Recognition of a Psychroflexus porin family protein by a nanobody

The target is a porin family protein from Psychroflexus: MKYTTALVIIFLTFLSPGTIAQEQNSTLEYGAKFGLSISEFKGAENLKSLRSTFTAGLISEYSLTEKYALQLELLYSRQGSTNRGNEQGSYFEDSVNLNYFNLPILGKYYINKGLAFELGPQFGYLVNATYESKQAENSNKINVDDDFEKLDMSISAGISYKTDWGFLVGARYSLGLNNINDGFNFESSNLNNAVFQLYFGYLIK

The starting nanobody, numbered sequentially along its chain, is: DVQLQESGGGLVQAGGSLRLSCAASGSILRLFRMGWWRQAPGKEREFVARINGAGDILLADSVKGRFTISIDSAENTLALQMNRLKPEDTAVYYCFAWRFQNYWGQGTQVTVSS

Folding the sequences together gives this model.
């Protein structure tokens, strides 16, 4: 009973604004983000066509100085690539759909009050993967989780503008650094994610 | 990388049948598309048939009703059953497959005599 009460008090103290770093109302911002993405695979002979996708999630920014900030994001991101072609008068469109939870960890450098460069690693965890084939009147989708590595490690770079009232807009390019092709020993080519993102969001203090 | 090897080609009289096989060095079920193309002397390579990982089949109009494509997962092979063969079917038949890369076999000769 005494230890339960103490644990509750300790927990509530950690949730208290006064336990967080100084100037939390002026140095920590958080909110939501939505982006339109263009994705592809690097290193494939097939699946080289761009795929229009999206990302959405939560973001936070912690100001370290007037010019430097740390931005952490937790995103649901649809990625992948497409192959388009023709088999003797029959057009086909095959798509690989990859769904990730992404964790970007970005340093931001503010050139002026609103405009910033962003740079940092991104860690992705594959939620699922599907291969969709459309040809003629047929459309077919299969699970291909086993063909892809679970972990995606990327480097992200971009530019953003944040207004005084908390509106955020930006462009970001993320390039995968590890091979996501889970081909075991029979396909040795490197396959990497590549994603352009145009995003907007809203941060509150 | 995946290696493809065709077999089953040969000489056959018009109206006859042949069965081509394509063996893959890796699991055939991990390929996204696979099938057959053919090249007659002096002509461009032309599509014959394909099957994808979900079992969807497409046949060229010139072979519909005569050719059947299938996967034998136990033997890890792709098959092309060719019935009611015509002299126009004379060609080198190539097995193809792709996943993230393109793979082609060496080809097997099919000759249909009158």
């Amino acid at each position: 009973m005494k230890y339960t009460t103490a644990l509750v008090i300790i927990f509530l103290t950690f949730l208290s604004p006064g336990t967080i770093a100084q100037e939390q109302n002026s140095t920590l911002e958080y909110g939501a983000k939505f982006g339109l993405s263009i994705s592809e695979f690097k290193g494939a002979e097939n699946l080289k066509s761009l795929r229009s996708t999206f990302t959405a999630g939560l973001i936070s920014e912690y100001s370290l100085t007037e010019k430097y900030a740390l931005q952490l994001e937790l995103l649901y991101s649809r990625q992948g690539s497409t192959n388009r072609g023709n088999e003797q008068g029959s057009y086909f469109e095959d798509s690989v759909n990859l769904n990730y939870f992404n964790l970007p960890i970005l340093g931001k450098y503010y050139i002026n009050k609103g405009l910033a460069f962003e740079l940092g690693p991104q860690f992705g965890y594959l939620v699922n993967a599907t291969y969709e084939s459309k040809q003629a009147e047929n459309s077919n989708k299969i699970n291909v989780d086993d063909d892809f590595e679970k972990l995606d490690m990327s480097i992200s770079a971009g530019i953003s503008y944040k207004t005084d009232w908390g509106f955020l807009v930006g462009a970001r390019y993320s390039l995968g650094l590890n091979n996501i092709n889970d081909g075991f020993n029979f396909e040795s080519s490197n396959l990497n994610n590549a994603v352009f993102q145009l995003y907007f969001g809203y941060l509150i203090k | 990388d995946v290696q493809l090897q065709e077999s089953g080609g040969g000489l056959v009289q018009a109206g006859g049948s042949l069965r081509l096989s394509c063996a893959a060095s890796g699991s055939i079920l991990r390929l996204f598309r696979m099938g057959w193309w053919r090249q007659a002397p002096g002509k461009e390579r032309e599509f014959v048939a394909r099957i994808n990982g979900a079992g969807d089949i497409l046949l060229a109009d010139s072979v519909k009703g005569r050719f059947t494509i299938s996967i034998d997962s136990a033997e890890n092979t792709l098959a092309l059953q060719m019935n009611r063969l015509k002299p126009e079917d004379t060609a080198v038949y190539y097995c193809f497959a792709w996943r993230f890369q393109n793979y082609w076999g060496q080809g097997t000769q099919v000759t249909v005599s009158s």

All structures and effects on binding described here are a computational model's estimates, presumably reasonable but not measured.

The first mutant is F32Y, in CDR1, where the phenylalanine rests against target L47 and Y131. Predicted affinity is essentially unchanged, and the starting design remains the running best. The tyrosine forms hydrogen bonds with target Y131 and D147, but binder R30 loses contacts, which may cancel the gain.

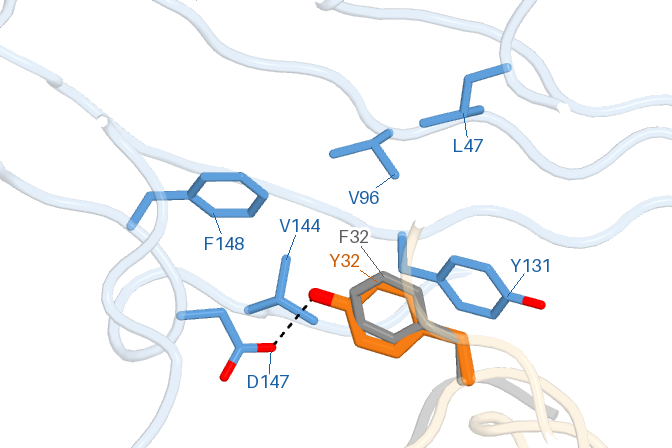
F32Y, with the old side chain in gray, the new one in orange and target residues including L47, Y131 and D147 in blue. Dashes in these pictures mark polar contacts in a single prediction; some don't hold up in repeat predictions, and the text doesn't count them.

Y103N replaces a CDR3 tyrosine that touches and hydrogen-bonds to target E187. The swap is predicted to be harmless but is not kept. The asparagine makes no lasting contact with the target, suggesting that the original bond contributes little.

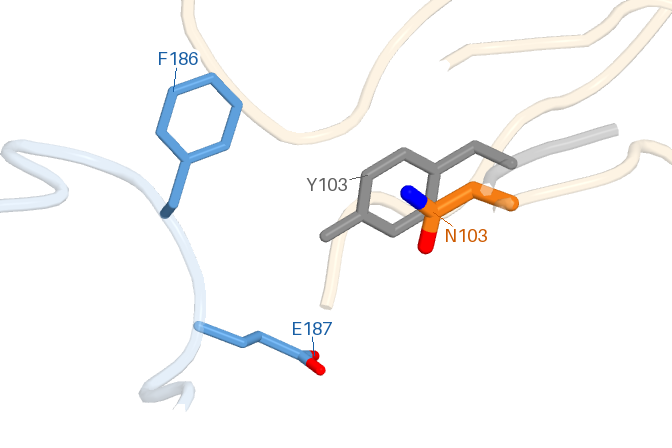
Y103N beside target F186 and E187.

R99K alters a CDR3 arginine that forms salt bridges with target D147 and E187, hydrogen-bonds to N181 and touches F186. Predicted affinity holds level, and the running best stands. The lysine retains only the contact with D147, so the arginine's wider polar network appears dispensable.

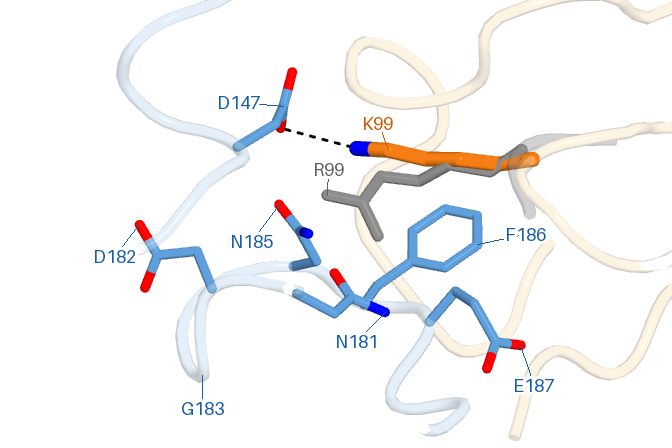
R99K among target D147, N181, F186 and E187.

L58F changes a CDR2 leucine that lies against target E87. Predicted affinity increases, and this mutant becomes the running best. The phenylalanine keeps that contact and also reaches target S90 and Q135. Its broad, flat ring probably covers this polar surface more fully than a branched side chain can.

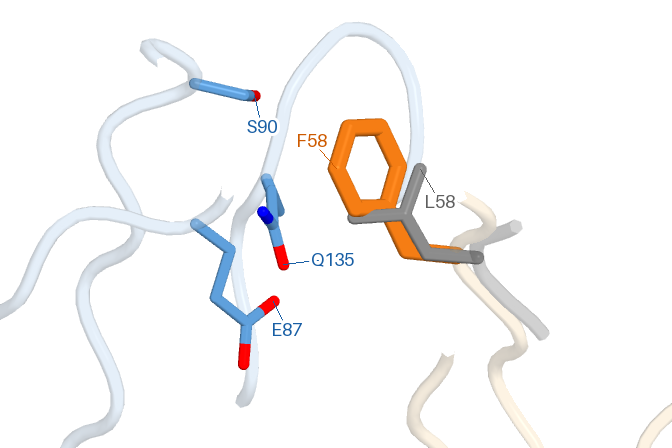
L58F with target E87, S90 and Q135.

F100W enlarges a CDR3 ring that, in the running best, sits against target F148, N181 and L191. The swap is predicted to be harmful and is dropped. The tryptophan touches more of the target, including L47 and V96, and hydrogen-bonds to N181, yet binder W98 and R99 lose hydrogen bonds to the target backbone. The larger ring may fit only at its neighbors' expense.

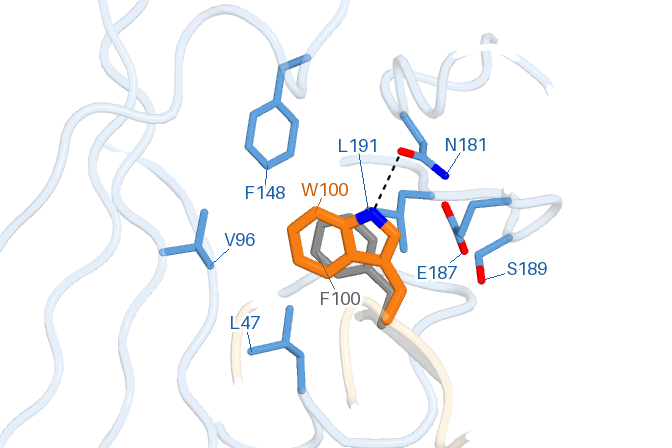
F100W among target L47, V96, F148, N181 and L191.

G53R adds a side chain in CDR2, where the glycine only grazes target I142. Predicted affinity rises, and the swap joins L58F in the running best. The arginine lies along I142 and forms a salt bridge with target D147. It plausibly suits this mixed patch by offering a hydrocarbon stem to the isoleucine and a positive tip to the aspartate.

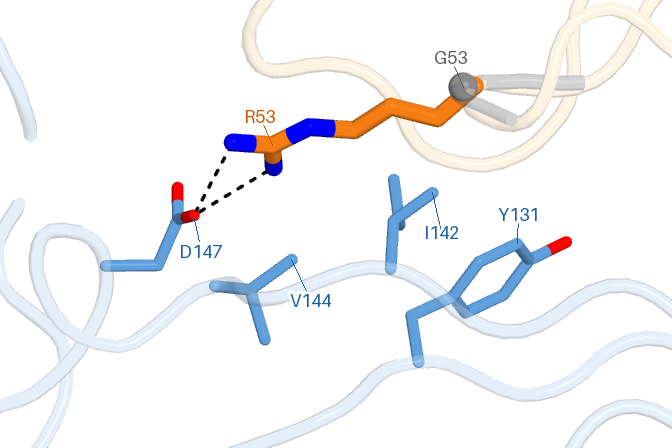
G53R near target Y131, I142, V144 and D147.

G55D/R99W changes a CDR2 glycine with no stable target contact and the CDR3 arginine, which now pairs with target D147 and hydrogen-bonds to N181 and the backbone of D182. Together the swaps are predicted to be helpful, and both are carried forward. The aspartate finds no steady partner, while the tryptophan settles against target N181, F186, S189 and L191. Covering this partly hydrophobic patch is a likely source of the gain, though neither swap is tested alone.

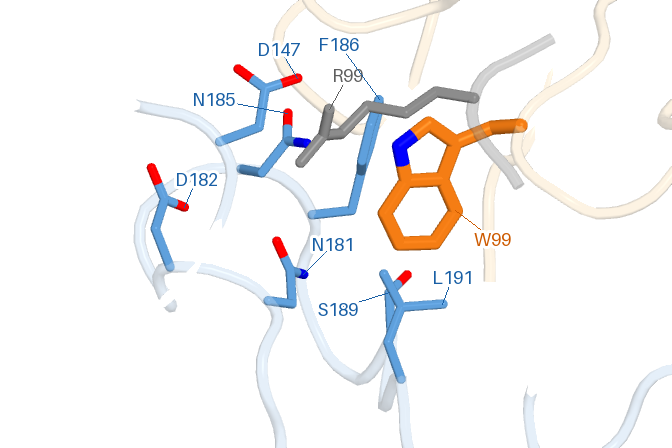
R99W with target D147, N181, F186, S189 and L191.

S27I/R53M replaces a CDR1 serine that brushes target N185 and F186, along with the CDR2 arginine that touches target Y131 and I142 and pairs with D147. Predicted affinity decreases, so neither swap is kept. The nanobody shifts on the target, with the isoleucine meeting E45 and the methionine meeting Y131, V144 and D147. Losing the salt bridge is a plausible cost, but its effect cannot be separated from that of S27I.

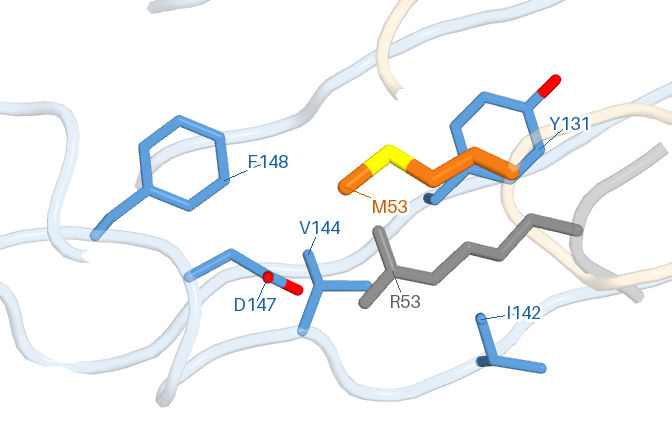
R53M near target Y131, I142, V144 and D147.

R50I removes a CDR2 arginine that forms a salt bridge with target E87 and a hydrogen bond with Q135. Predicted affinity falls sharply, and the arginine stays. The isoleucine still touches E87 but can make neither polar interaction, probably leaving the glutamate partly covered with less compensation for its charge.

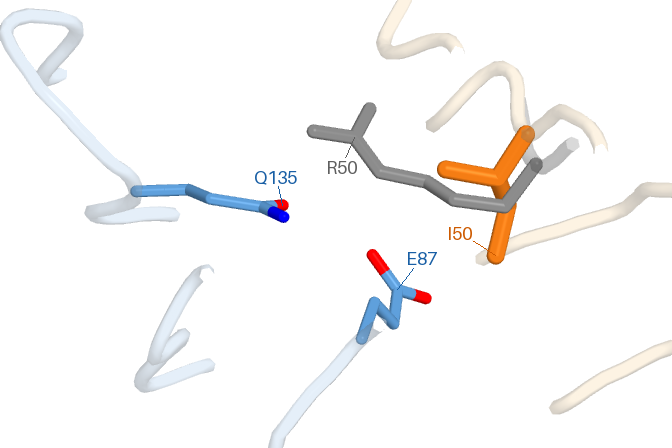
R50I facing target E87 and Q135.

W98R puts a charge in CDR3, where the tryptophan leans on target N83 and V96. The swap is predicted to be very harmful and is discarded. The nanobody moves, and the arginine forms salt bridges with target E87 and D94 and a hydrogen bond with S133. In the running best, binder R33 already pairs with both acids, so another positive charge there may be poor compensation for the lost aromatic surface.

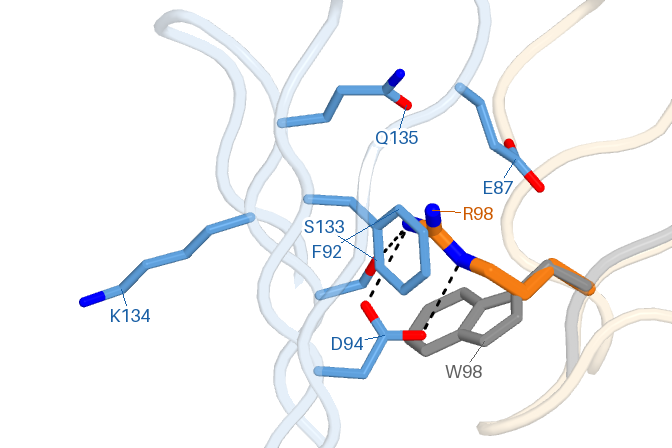
W98R with target E87, F92, D94 and S133, the old binder laid onto the new pose.

G26P replaces a CDR1 glycine that makes only glancing contact with target N185 and F186. A large decrease in predicted affinity follows, and the glycine is retained. The proline touches F186, while binder D1, R30 and N52 lose contacts and W98 gains some. These changes do not clearly explain so large an effect, although proline may forbid a backbone shape that the loop needs.

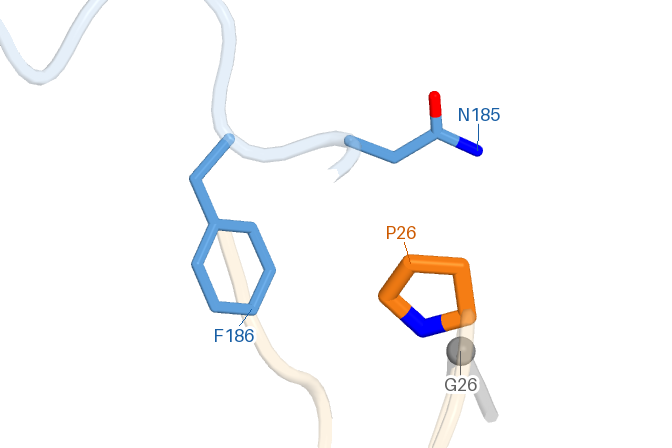
G26P beside target N185 and F186, the old binder laid onto the new pose.

F100W is now made with tryptophan next door at binder position 99, in a design whose phenylalanine contacts target F41, S81, V96, F148 and L191. Predicted affinity again decreases, leaving the running best unchanged. The new ring keeps F148 and L191 but trades the others for target A44 and L47. Despite backbone hydrogen bonds to target E45 and N46, it seems too large to sit as the phenylalanine does.

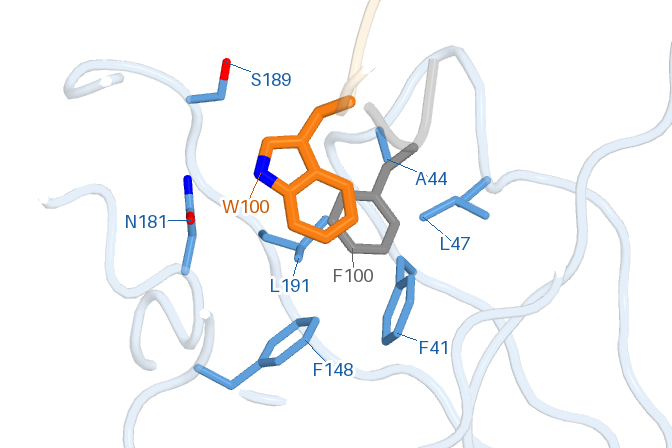
F100W among target F41, A44, L47, F148 and L191.

F100L puts a smaller, nonaromatic side chain in place of the ring that touches this same target cluster. It too is predicted to be harmful and is set aside. The leucine reaches target F41, V96 and L191 but misses S81 and F148. With the tryptophan results, this suggests a pocket that selects for size and shape as well as hydrophobicity.

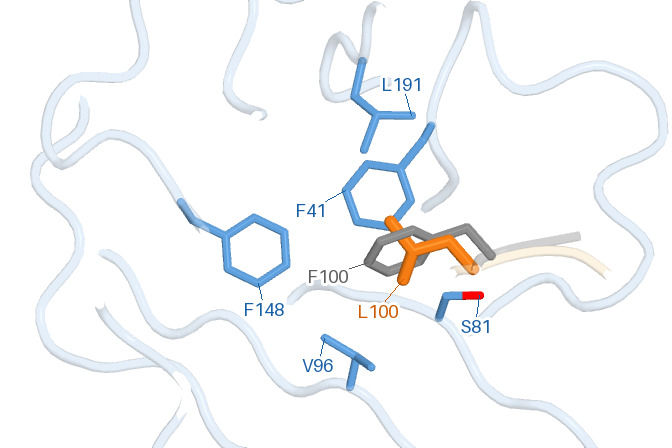
F100L with target F41, S81, V96, F148 and L191.

R30K/N52K alters both CDR1 and CDR2. The arginine forms salt bridges with target D147 and D182 and touches N185 and F186, while the asparagine touches target Y131 and hydrogen-bonds to S133. Predicted affinity drops steeply, and the mutant is rejected. It cannot be placed reliably on the target, so there are no new contacts to explain the loss or assign it to one swap.

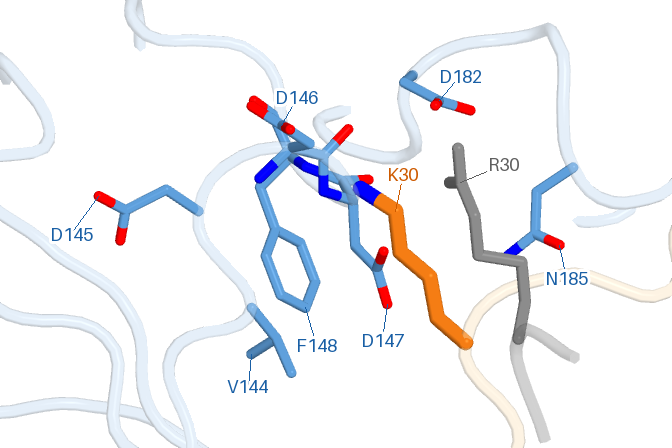
R30K near target D147, D182 and N185, the mutant laid onto the earlier design's pose.

R30S shortens that same arginine, the partner of target D147 and D182, and leaves binder N52 alone. Predicted affinity is about the same, and the swap is not adopted. The serine touches only target F186, so these salt bridges appear to add little. This casts suspicion on N52K in the previous mutant, although neither lysine is tested separately.

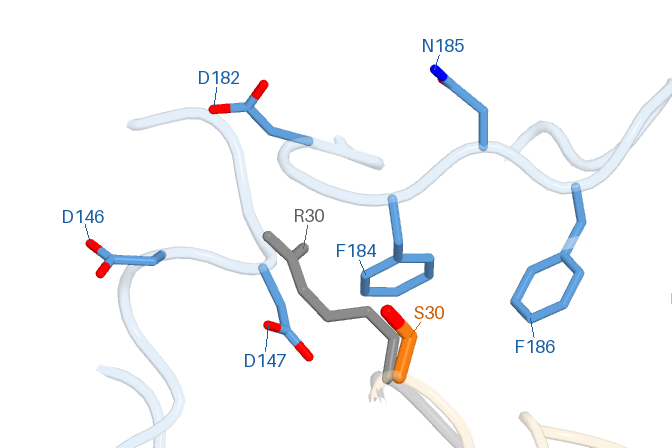
R30S near target D147, D182, N185 and F186.

The overall best design carries G53R/G55D/L58F/R99W, with a confidently modelled interface and a predicted affinity far above that of the start: DVQLQESGGGLVQAGGSLRLSCAASGSILRLFRMGWWRQAPGKEREFVARINRADDIFLADSVKGRFTISIDSAENTLALQMNRLKPEDTAVYYCFAWWFQNYWGQGTQVTVSS

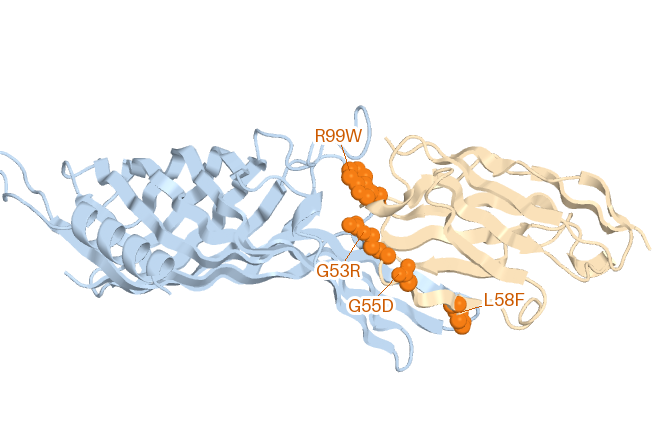
The final complex, with the target in pale blue, the binder in pale orange and the side chains of G53R/G55D/L58F/R99W as orange spheres.

The predictions favor a binder that brings fitted aromatic side chains to this target's hydrophobic patches and arginines to particular acids. In CDR3, that means tryptophan at 98 against target N83 and V96, and phenylalanine at 100 among target F41, V96, F148 and L191. Tryptophan at 99, against target F186 and L191, is favored at least in company with G55D. In CDR2, it means arginine at 50 for target E87 and Q135, arginine at 53 for target I142 and D147, and phenylalanine at 58 over target E87 and S90. Binder R33 also pairs with target acids, but its importance is untested.

Binder positions 30, 32 and 103 each tolerate the single swap tried, so not every modelled polar bond carries weight. The predictions argue against a larger or smaller side chain at 100, a hydrophobic replacement at 50, arginine at 98, proline at 26, and the pairs S27I/R53M and R30K/N52K.